Interviewer: What surface of the target does this minibinder cover?

Designer: An exposed strand edge and the helices on either side, on a GIY-YIG domain-containing protein from the Patescibacteria group. All structures and binding effects here are computational predictions, not laboratory measurements.

Interviewer: The target sequence is: MYYVYYLQMANGQIYTGSTADLKKRILDHRRGNVNTTSKYLPVRLLGYEAYDMKSDAQRREKYLKTTEGKRFFRQQYRDILNKYMRV

The starting binder is: MPKMTLEDLLLFIEVMDDVVAELKAESNGPMKFFYNYEDDGVSSFVFYIGGRVYVMDAEQMREMLEAIEKTDDPEERRRIMLEFLERVIAEQSR

Modelled complex:
């Protein structure tokens, strides 16, 4: 199983990546072992998507790294929380 | 006030990795998972399966994780998580 995941960095920006081992990769980020996110610790996991095929995960990751892809994700995440947020 | 710690989240992710294959076998389409945060803790888990969105609240997550922590058997942990997710699906599909 291949995952595309979303991290919120301390500066408020969203980092997107893909991995076959989500737990290990999240730990790598949290420990400061990933150059891009180590500058903006702490990070927190906002969510992830599961794919059977690595190529689907890579294609999705590529899109989400674009400016438009990041805007789409932020809107989607906000819309889900607004619709399904419980107190 | 229930909160998921980092250790709780990592356990959740570990067991979910085992469950995801089972969920795909039972449904079609994309599977997406989101964590809603309040302060420093996760307040709900949102999952998109079979074209529908379901919500497990913080109390349900804590209950599930407490049950999972009572065993070291990965197969039993997978079964417990699947039971809780299916319960949420059943409750919110009516």
């Amino acid at each position: 199983m291949y995952y595309v995941y979303y991290l919120q960095m301390a500066n408020g920006q969203i980092y997107t990546g893909s991995t076959a081992d989500l737990k290990k990769r999240i730990l790598d980020h949290r420990r400061g072992n990933v150059n891009t996110t180590s500058k903006y610790l702490p990070v927190r996991l906002l969510g992830y998507e599961a794919y059977d095929m690595k190529s689907d995960a890579q294609r999705r990751e590529k899109y989400l790294k674009t400016t438009e892809g990041k805007r789409f994700f932020r809107q989607q995440y906000r819309d889900i929380l607004n619709k399904y947020m419980r107190v | 006030m229930p909160k998921m710690t980092l250790e709780d989240l990592l356990l959740f992710i570990e067991v979910m990795d085992d469950v995801v294959a089972e969920l795909k076998a039972e449904s079609n389409g994309p599977m997406k998972f989101f964590y809603n945060y309040e302060d420093d803790g996760v307040s709900s888990f949102v999952f998109y399966i079979g074209g529908r969105v379901y919500v497990m609240d913080a109390e349900q997550m804590r209950e599930m994780l407490e049950a999972i922590e009572k065993t070291d058997d990965p197969e039993e942990r997978r079964r417990i998580m699947l039971e809780f997710l299916e319960r949420v699906i059943a409750e919110q599909s009516r």

Does mutating the binder's Ile13 to Arg and Tyr37 to Leu weaken binding?

Designer: Yes, it is predicted to be far weaker. Ile13 lies against the target's Leu22, Lys23 and Leu45, and Tyr37 hydrogen-bonds to that Leu45's backbone. The mutant has no reliable placement, perhaps because arginine brings charge into a greasy patch.

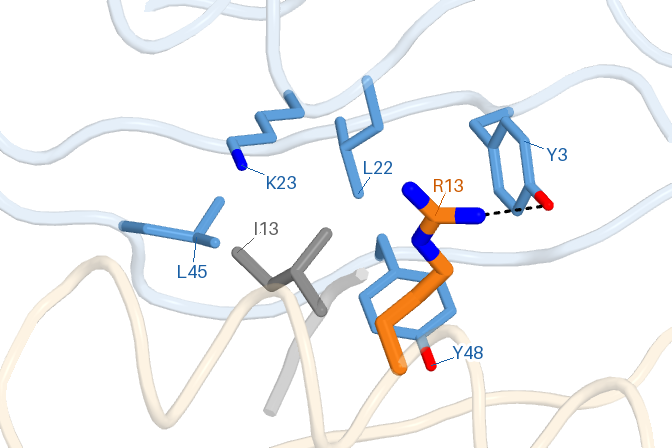
Ile13 to Arg near target Leu22, Lys23 and Leu45, with the old side chain gray, the new orange and the target blue. Dashes in these pictures mark polar contacts in a single prediction; some don't hold up in repeat predictions, and the text doesn't count them.

Interviewer: Can you tell me whether Phe33 to Ile, Phe34 to Ile and Tyr35 to Pro weaken it?

Designer: Yes, greatly, in the model. All sit in the binder's first strand. Proline lacks an amide hydrogen, and position 35 loses its backbone pairing with target Leu46. Ile34 also leaves target Ile80.

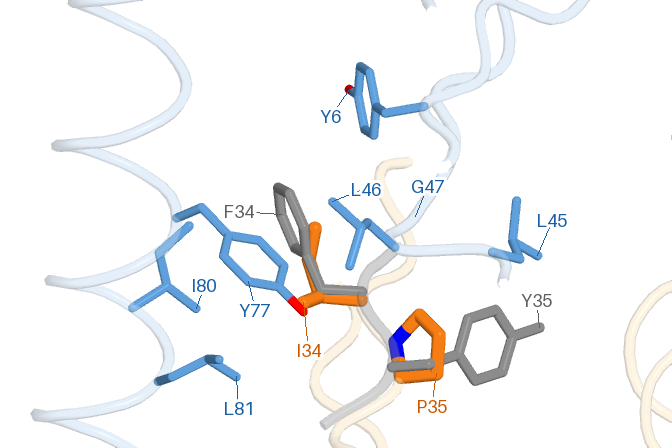
Phe34 to Ile and Tyr35 to Pro near target Leu46, Tyr77 and Ile80.

Interviewer: Is it worse than the starting design after Leu9 to Phe, Met31 to Phe and Glu38 to Gln?

Designer: Yes, far worse by prediction. Phe9 gains packing on target Leu45 and Phe31 on target Tyr48 and Ala50, while Gln38 grazes target Arg44. But the binder's Ile13 and Met16 lose contacts, so the rings may displace its first helix.

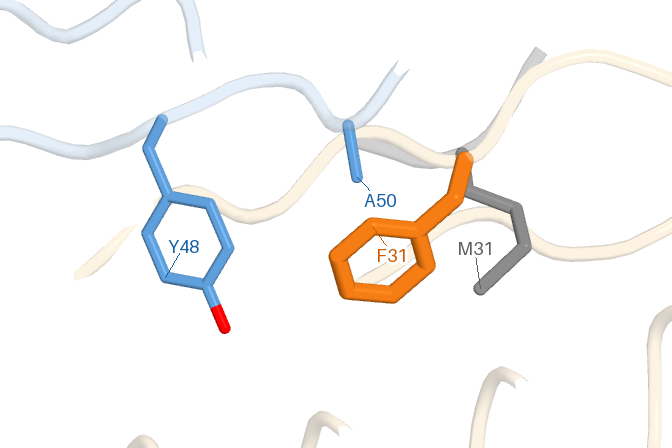
Met31 to Phe beside target Tyr48 and Ala50.

Interviewer: Would it bind better or worse after Lys32 to Pro, Tyr35 to Trp and Val55 to Thr?

Designer: Much worse, the model says. The binder shifts, Trp35 trades its pairing with target Leu46 for packing that reaches target Tyr84 and Met85, and Thr55 leaves that Tyr84. Either proline or the bulkier ring could disturb the strand.

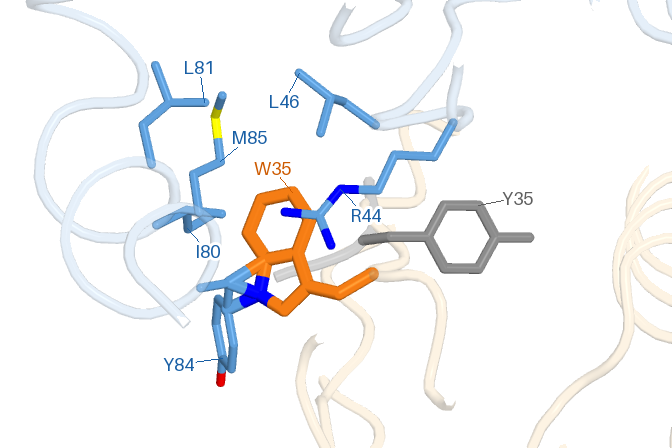
Tyr35 to Trp near target Leu46, Tyr84 and Met85, with the old binder laid onto the new pose.

Interviewer: Do Asp17 to Gln and Val53 to Thr make it weaker?

Designer: No, stronger by prediction, and this becomes the current lead. In the first helix, Asp17 hydrogen-bonds to target Tyr3. The longer Gln17 still touches that ring and reaches the backbone of target Leu22 and Lys23, a plausible source of the gain. Position 53 keeps touching target Tyr84.

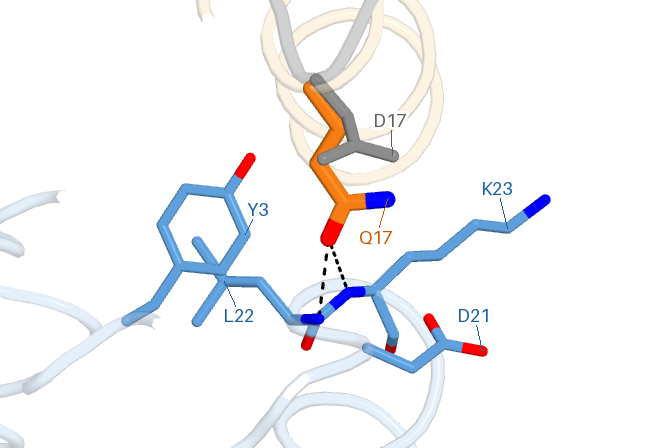
Asp17 to Gln among target Tyr3, Leu22 and Lys23.

Interviewer: Tell me whether Leu9 to Lys, Lys24 to Ser and Asn36 to Phe weaken the current lead.

Designer: Yes, markedly, as modelled. Lys9 and Phe36 find hydrogen bonds along the target's strand, but the short Ser24 abandons target Met1 and Asp52, and Gln17 loses its bond to target Leu22. The helix's losses may outweigh those gains.

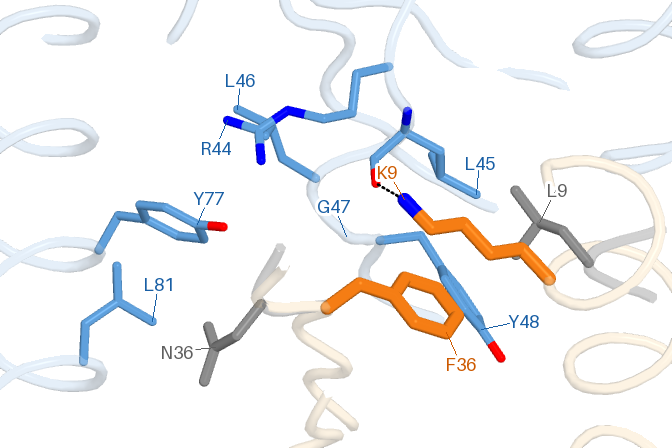
Asn36 to Phe and Leu9 to Lys near target Leu45, Leu46 and Tyr77.

Interviewer: Is it worse than the current lead after Leu6 to Gln, Met31 to Ile and Phe47 to Met?

Designer: No, it is predicted to bind better, and all three carry forward. Position 6 adds a backbone hydrogen bond with target Arg30, and Lys24 forms a salt bridge with target Asp52. Ile31, a good strand former, stays paired with target Ala50, while position 47 makes no lasting target contact. The credit can't be divided.

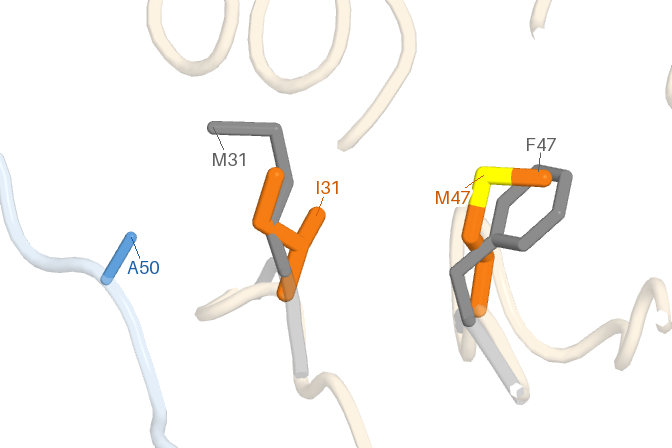
Met31 to Ile and Phe47 to Met, with target Ala50.

Interviewer: Better or worse after Ala21 to Pro, Lys32 to Thr and Val46 to Ile?

Designer: Better, by prediction, making this the current lead. Pro21 rests on target Met1, which alanine only brushed. Thr32 removes a positive charge near target Arg60 and hydrogen-bonds to target Tyr77. Ile46 keeps valine's contacts with target Ile80 and Tyr84. Any of these could help.

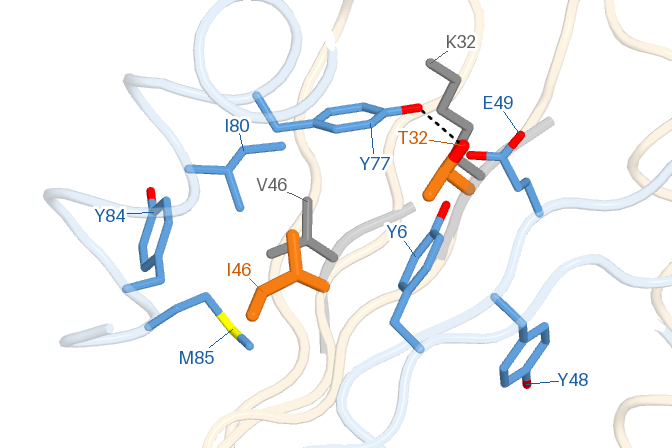
Lys32 to Thr and Val46 to Ile near target Glu49, Tyr77, Ile80 and Tyr84.

Interviewer: Do Asn36 to Val and Glu69 to Lys weaken binding?

Designer: No, predicted binding is about the same, so the current lead stays. Val36 still touches target Tyr84 but loses asparagine's bond to its backbone, which therefore seems dispensable. Position 69, in the second helix, makes no lasting target contact.

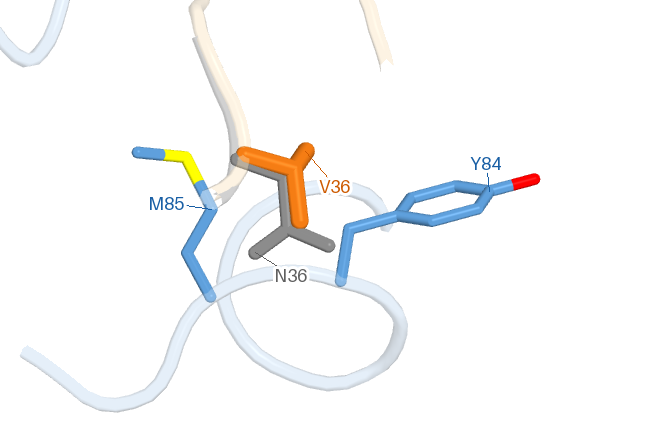
Asn36 to Val beside target Tyr84 and Met85.

Interviewer: I wonder whether Phe34 to Ile, Tyr35 to Pro and Asp57 to Asn weaken it.

Designer: Yes, severely, in the model. Phe34 touches the target's Phe73, Tyr77, Ile80 and Met85, whereas isoleucine keeps only Tyr77. Proline again breaks the pairing with target Leu46. Position 57 stays off the interface.

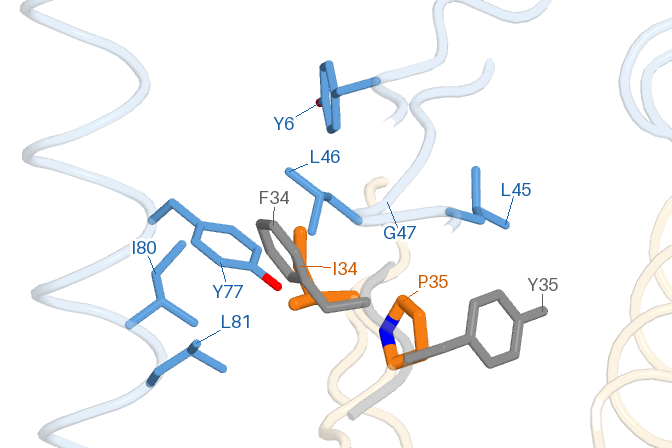
Phe34 to Ile and Tyr35 to Pro near target Leu46, Tyr77 and Ile80.

Interviewer: Is it worse than the current lead after Phe33 to Ile and the binder's Tyr48 to Met?

Designer: Yes, it is expected to bind worse. Ile33 keeps its pairing with the target's own Tyr48, but Met48, in the second strand, loses target Tyr77, as does Thr32. The flat rings probably fill these spaces better.

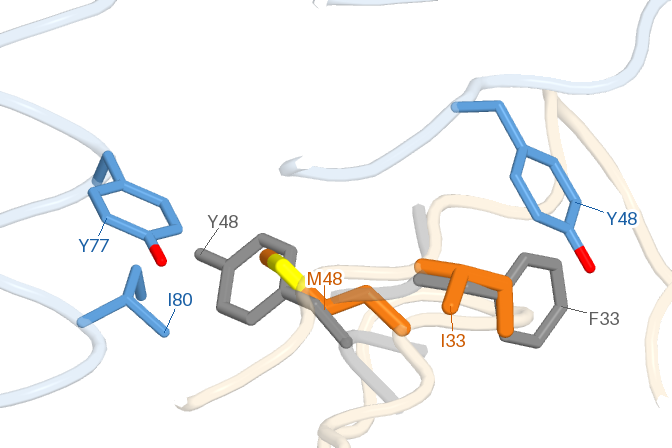
Phe33 to Ile and Tyr48 to Met near target Tyr48, Tyr77 and Ile80.

Interviewer: Would Glu14 to Gln and Tyr35 to Ile leave it better or worse?

Designer: Worse, by prediction. The salt bridge from position 14 to target Lys23 becomes a neutral hydrogen bond. Ile35 preserves strand pairing but loses both packing and hydrogen bonding with target Tyr48. Either loss could matter.

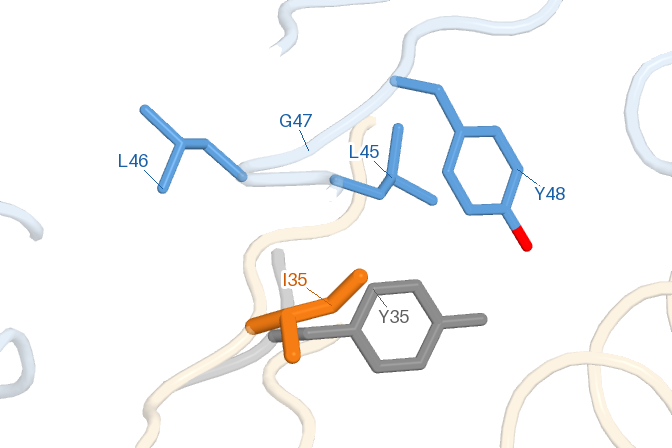
Tyr35 to Ile near target Leu45, Leu46 and Tyr48.

Interviewer: Do Phe33 to Ile and Asn36 to Val make it weaker?

Designer: Yes, predicted binding is weaker. Val36 was tolerated earlier, which points to Ile33. It keeps phenylalanine's contacts with target Tyr48, so these don't explain the drop, though Ile31 stops packing against target Ala50.

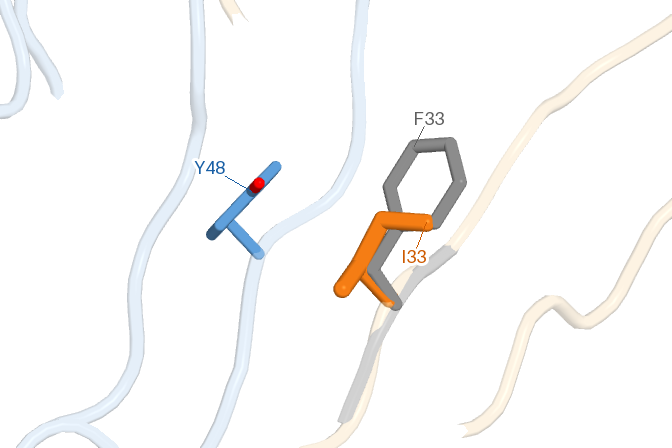
Phe33 to Ile beside target Tyr48.

Interviewer: Can you say whether Gln6 to Asn, Pro21 to Gly and Phe34 to Tyr weaken it?

Designer: Yes, they do in the model. Asn6 still contacts target Arg30, but Gly21 hardly reaches target Met1. Tyr34 gains a hydrogen bond to target Gln76 while leaving target Phe73 and Met85, so a hydroxyl may suit this oily site poorly.

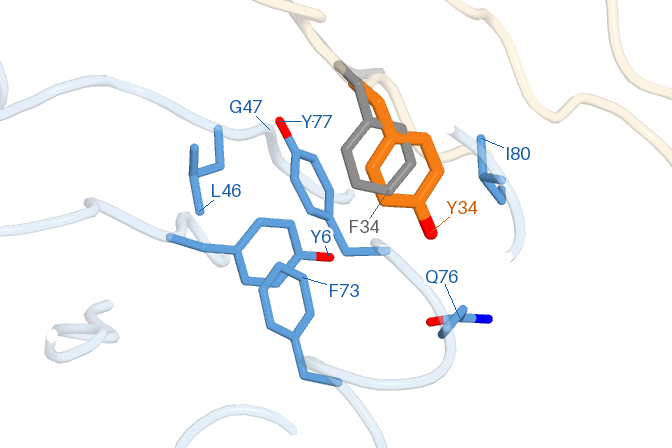
Phe34 to Tyr among target Phe73, Gln76, Tyr77 and Ile80.

Interviewer: Is it worse than the current lead after Lys3 to Pro, Phe33 to Ile and the binder's Tyr48 to Met?

Designer: Yes, far worse by prediction. Met48 again loses target Tyr77, but the drop exceeds the earlier round without Pro3. That loop residue has no lasting target contact, so it may act indirectly: nearby Gln6 loses its bond to target Arg30.

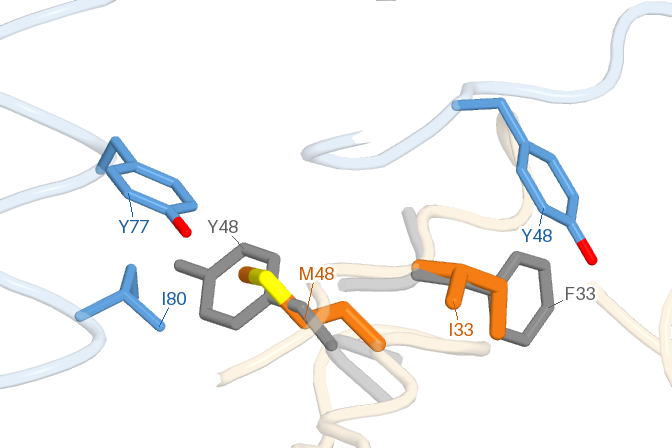
Phe33 to Ile and Tyr48 to Met near target Tyr48, Tyr77 and Ile80.

Interviewer: Better or worse after Phe33 to Asn, Asp39 to Leu and the binder's Tyr48 to Ala?

Designer: Much worse, as computed. Asn33 adds a hydrogen bond to target Tyr48 and Leu39 a backbone one to target Arg44, but Ala48 leaves target Tyr77 and scarcely meets target Ile80. Those bonds apparently can't replace two rings.

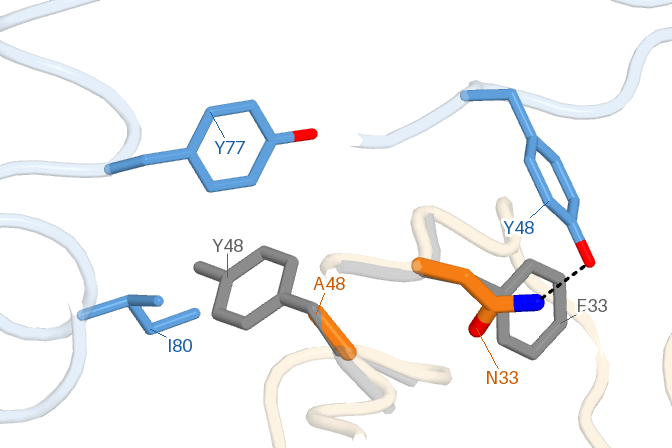
Phe33 to Asn and Tyr48 to Ala near target Tyr48, Tyr77 and Ile80.

Interviewer: Do Lys24 to Asp and Tyr35 to Phe weaken binding?

Designer: Yes, the prediction is weaker. Asp24 loses the salt bridge to target Asp52 and now shares its charge. Phe35 keeps the packing and strand pairing but has no hydroxyl to bond with target Tyr48. Both are plausible causes.

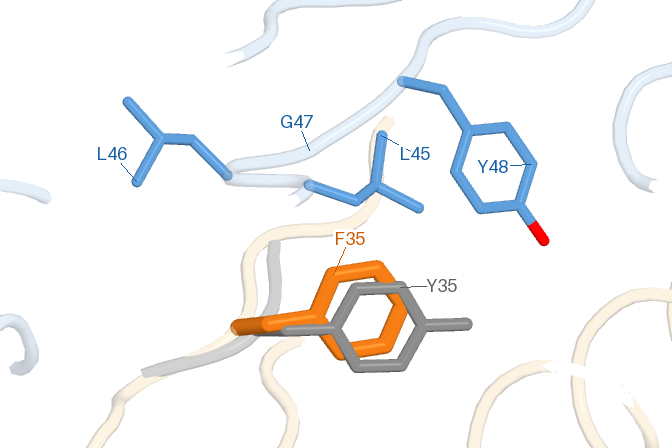
Tyr35 to Phe near target Leu45, Gly47 and Tyr48.

Interviewer: Tell me whether Phe34 to Ala, Asn36 to Glu and the binder's Tyr48 to Leu weaken it.

Designer: Yes, it is modelled as weaker. Ala34 and Leu48 give up the packing on target Tyr77 and Ile80, and a new salt bridge from Glu36 to target Lys83 apparently doesn't compensate.

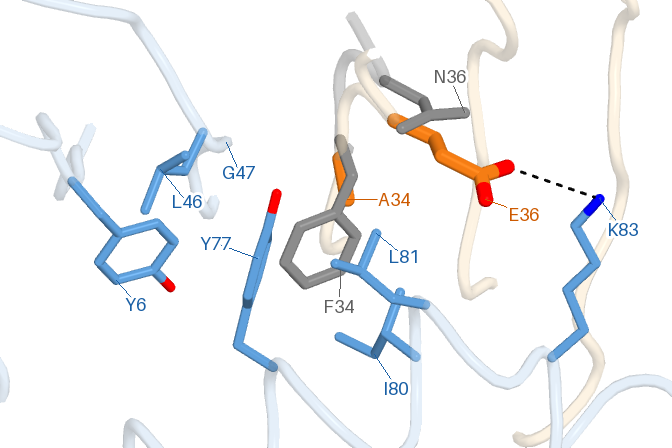
Phe34 to Ala and Asn36 to Glu near target Tyr77, Ile80 and Lys83.

Interviewer: Which design is best overall?

Designer: The current lead from round eight, carrying Gln6, Gln17, Pro21, Ile31, Thr32, Ile46, Met47 and Thr53. It is predicted to bind far better than the start, with a confidently modelled interface.

Its sequence is: MPKMTQEDLLLFIEVMQDVVPELKAESNGPITFFYNYEDDGVSSFIMYIGGRTYVMDAEQMREMLEAIEKTDDPEERRRIMLEFLERVIAEQSR

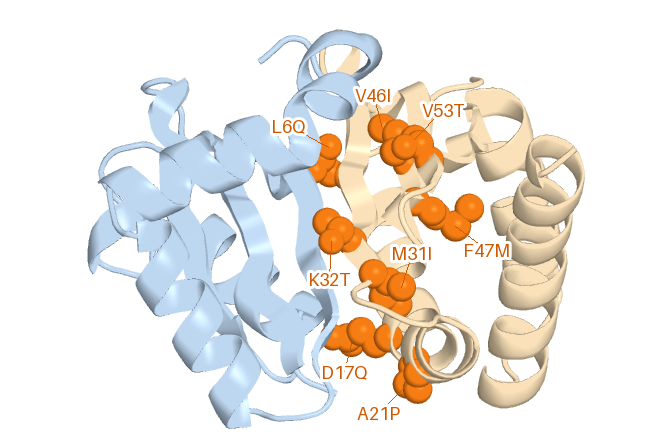
The final complex, target pale blue and binder pale orange, with side chains that differ from the start as orange spheres.

Interviewer: So what does this target want from a binder?

Designer: The predictions favor a strand whose positions 31, 33 and 35 pair with the target's Ala50, Tyr48 and Leu46. They favor aromatic rings: Phe33 and Tyr35 against target Tyr48, and Phe34 and the binder's Tyr48 against target Tyr77 and Ile80. Thr32 also suits that Tyr77, while position 36 tolerates valine.

Along the helix, they favor hydrophobic Ile13 at target Leu22 and Leu45, Gln17 reaching that Leu22's backbone, Gln6 at target Arg30 and Pro21 at target Met1. Charges should be complementary, with Glu14 facing target Lys23 and Lys24 facing target Asp52.

Since the mutations came in groups, individual assignments remain inferences. The predictions argue against proline in the pairing strand, charge at position 13, extra bulk that displaces the helix, and trading aromatic packing for new polar contacts.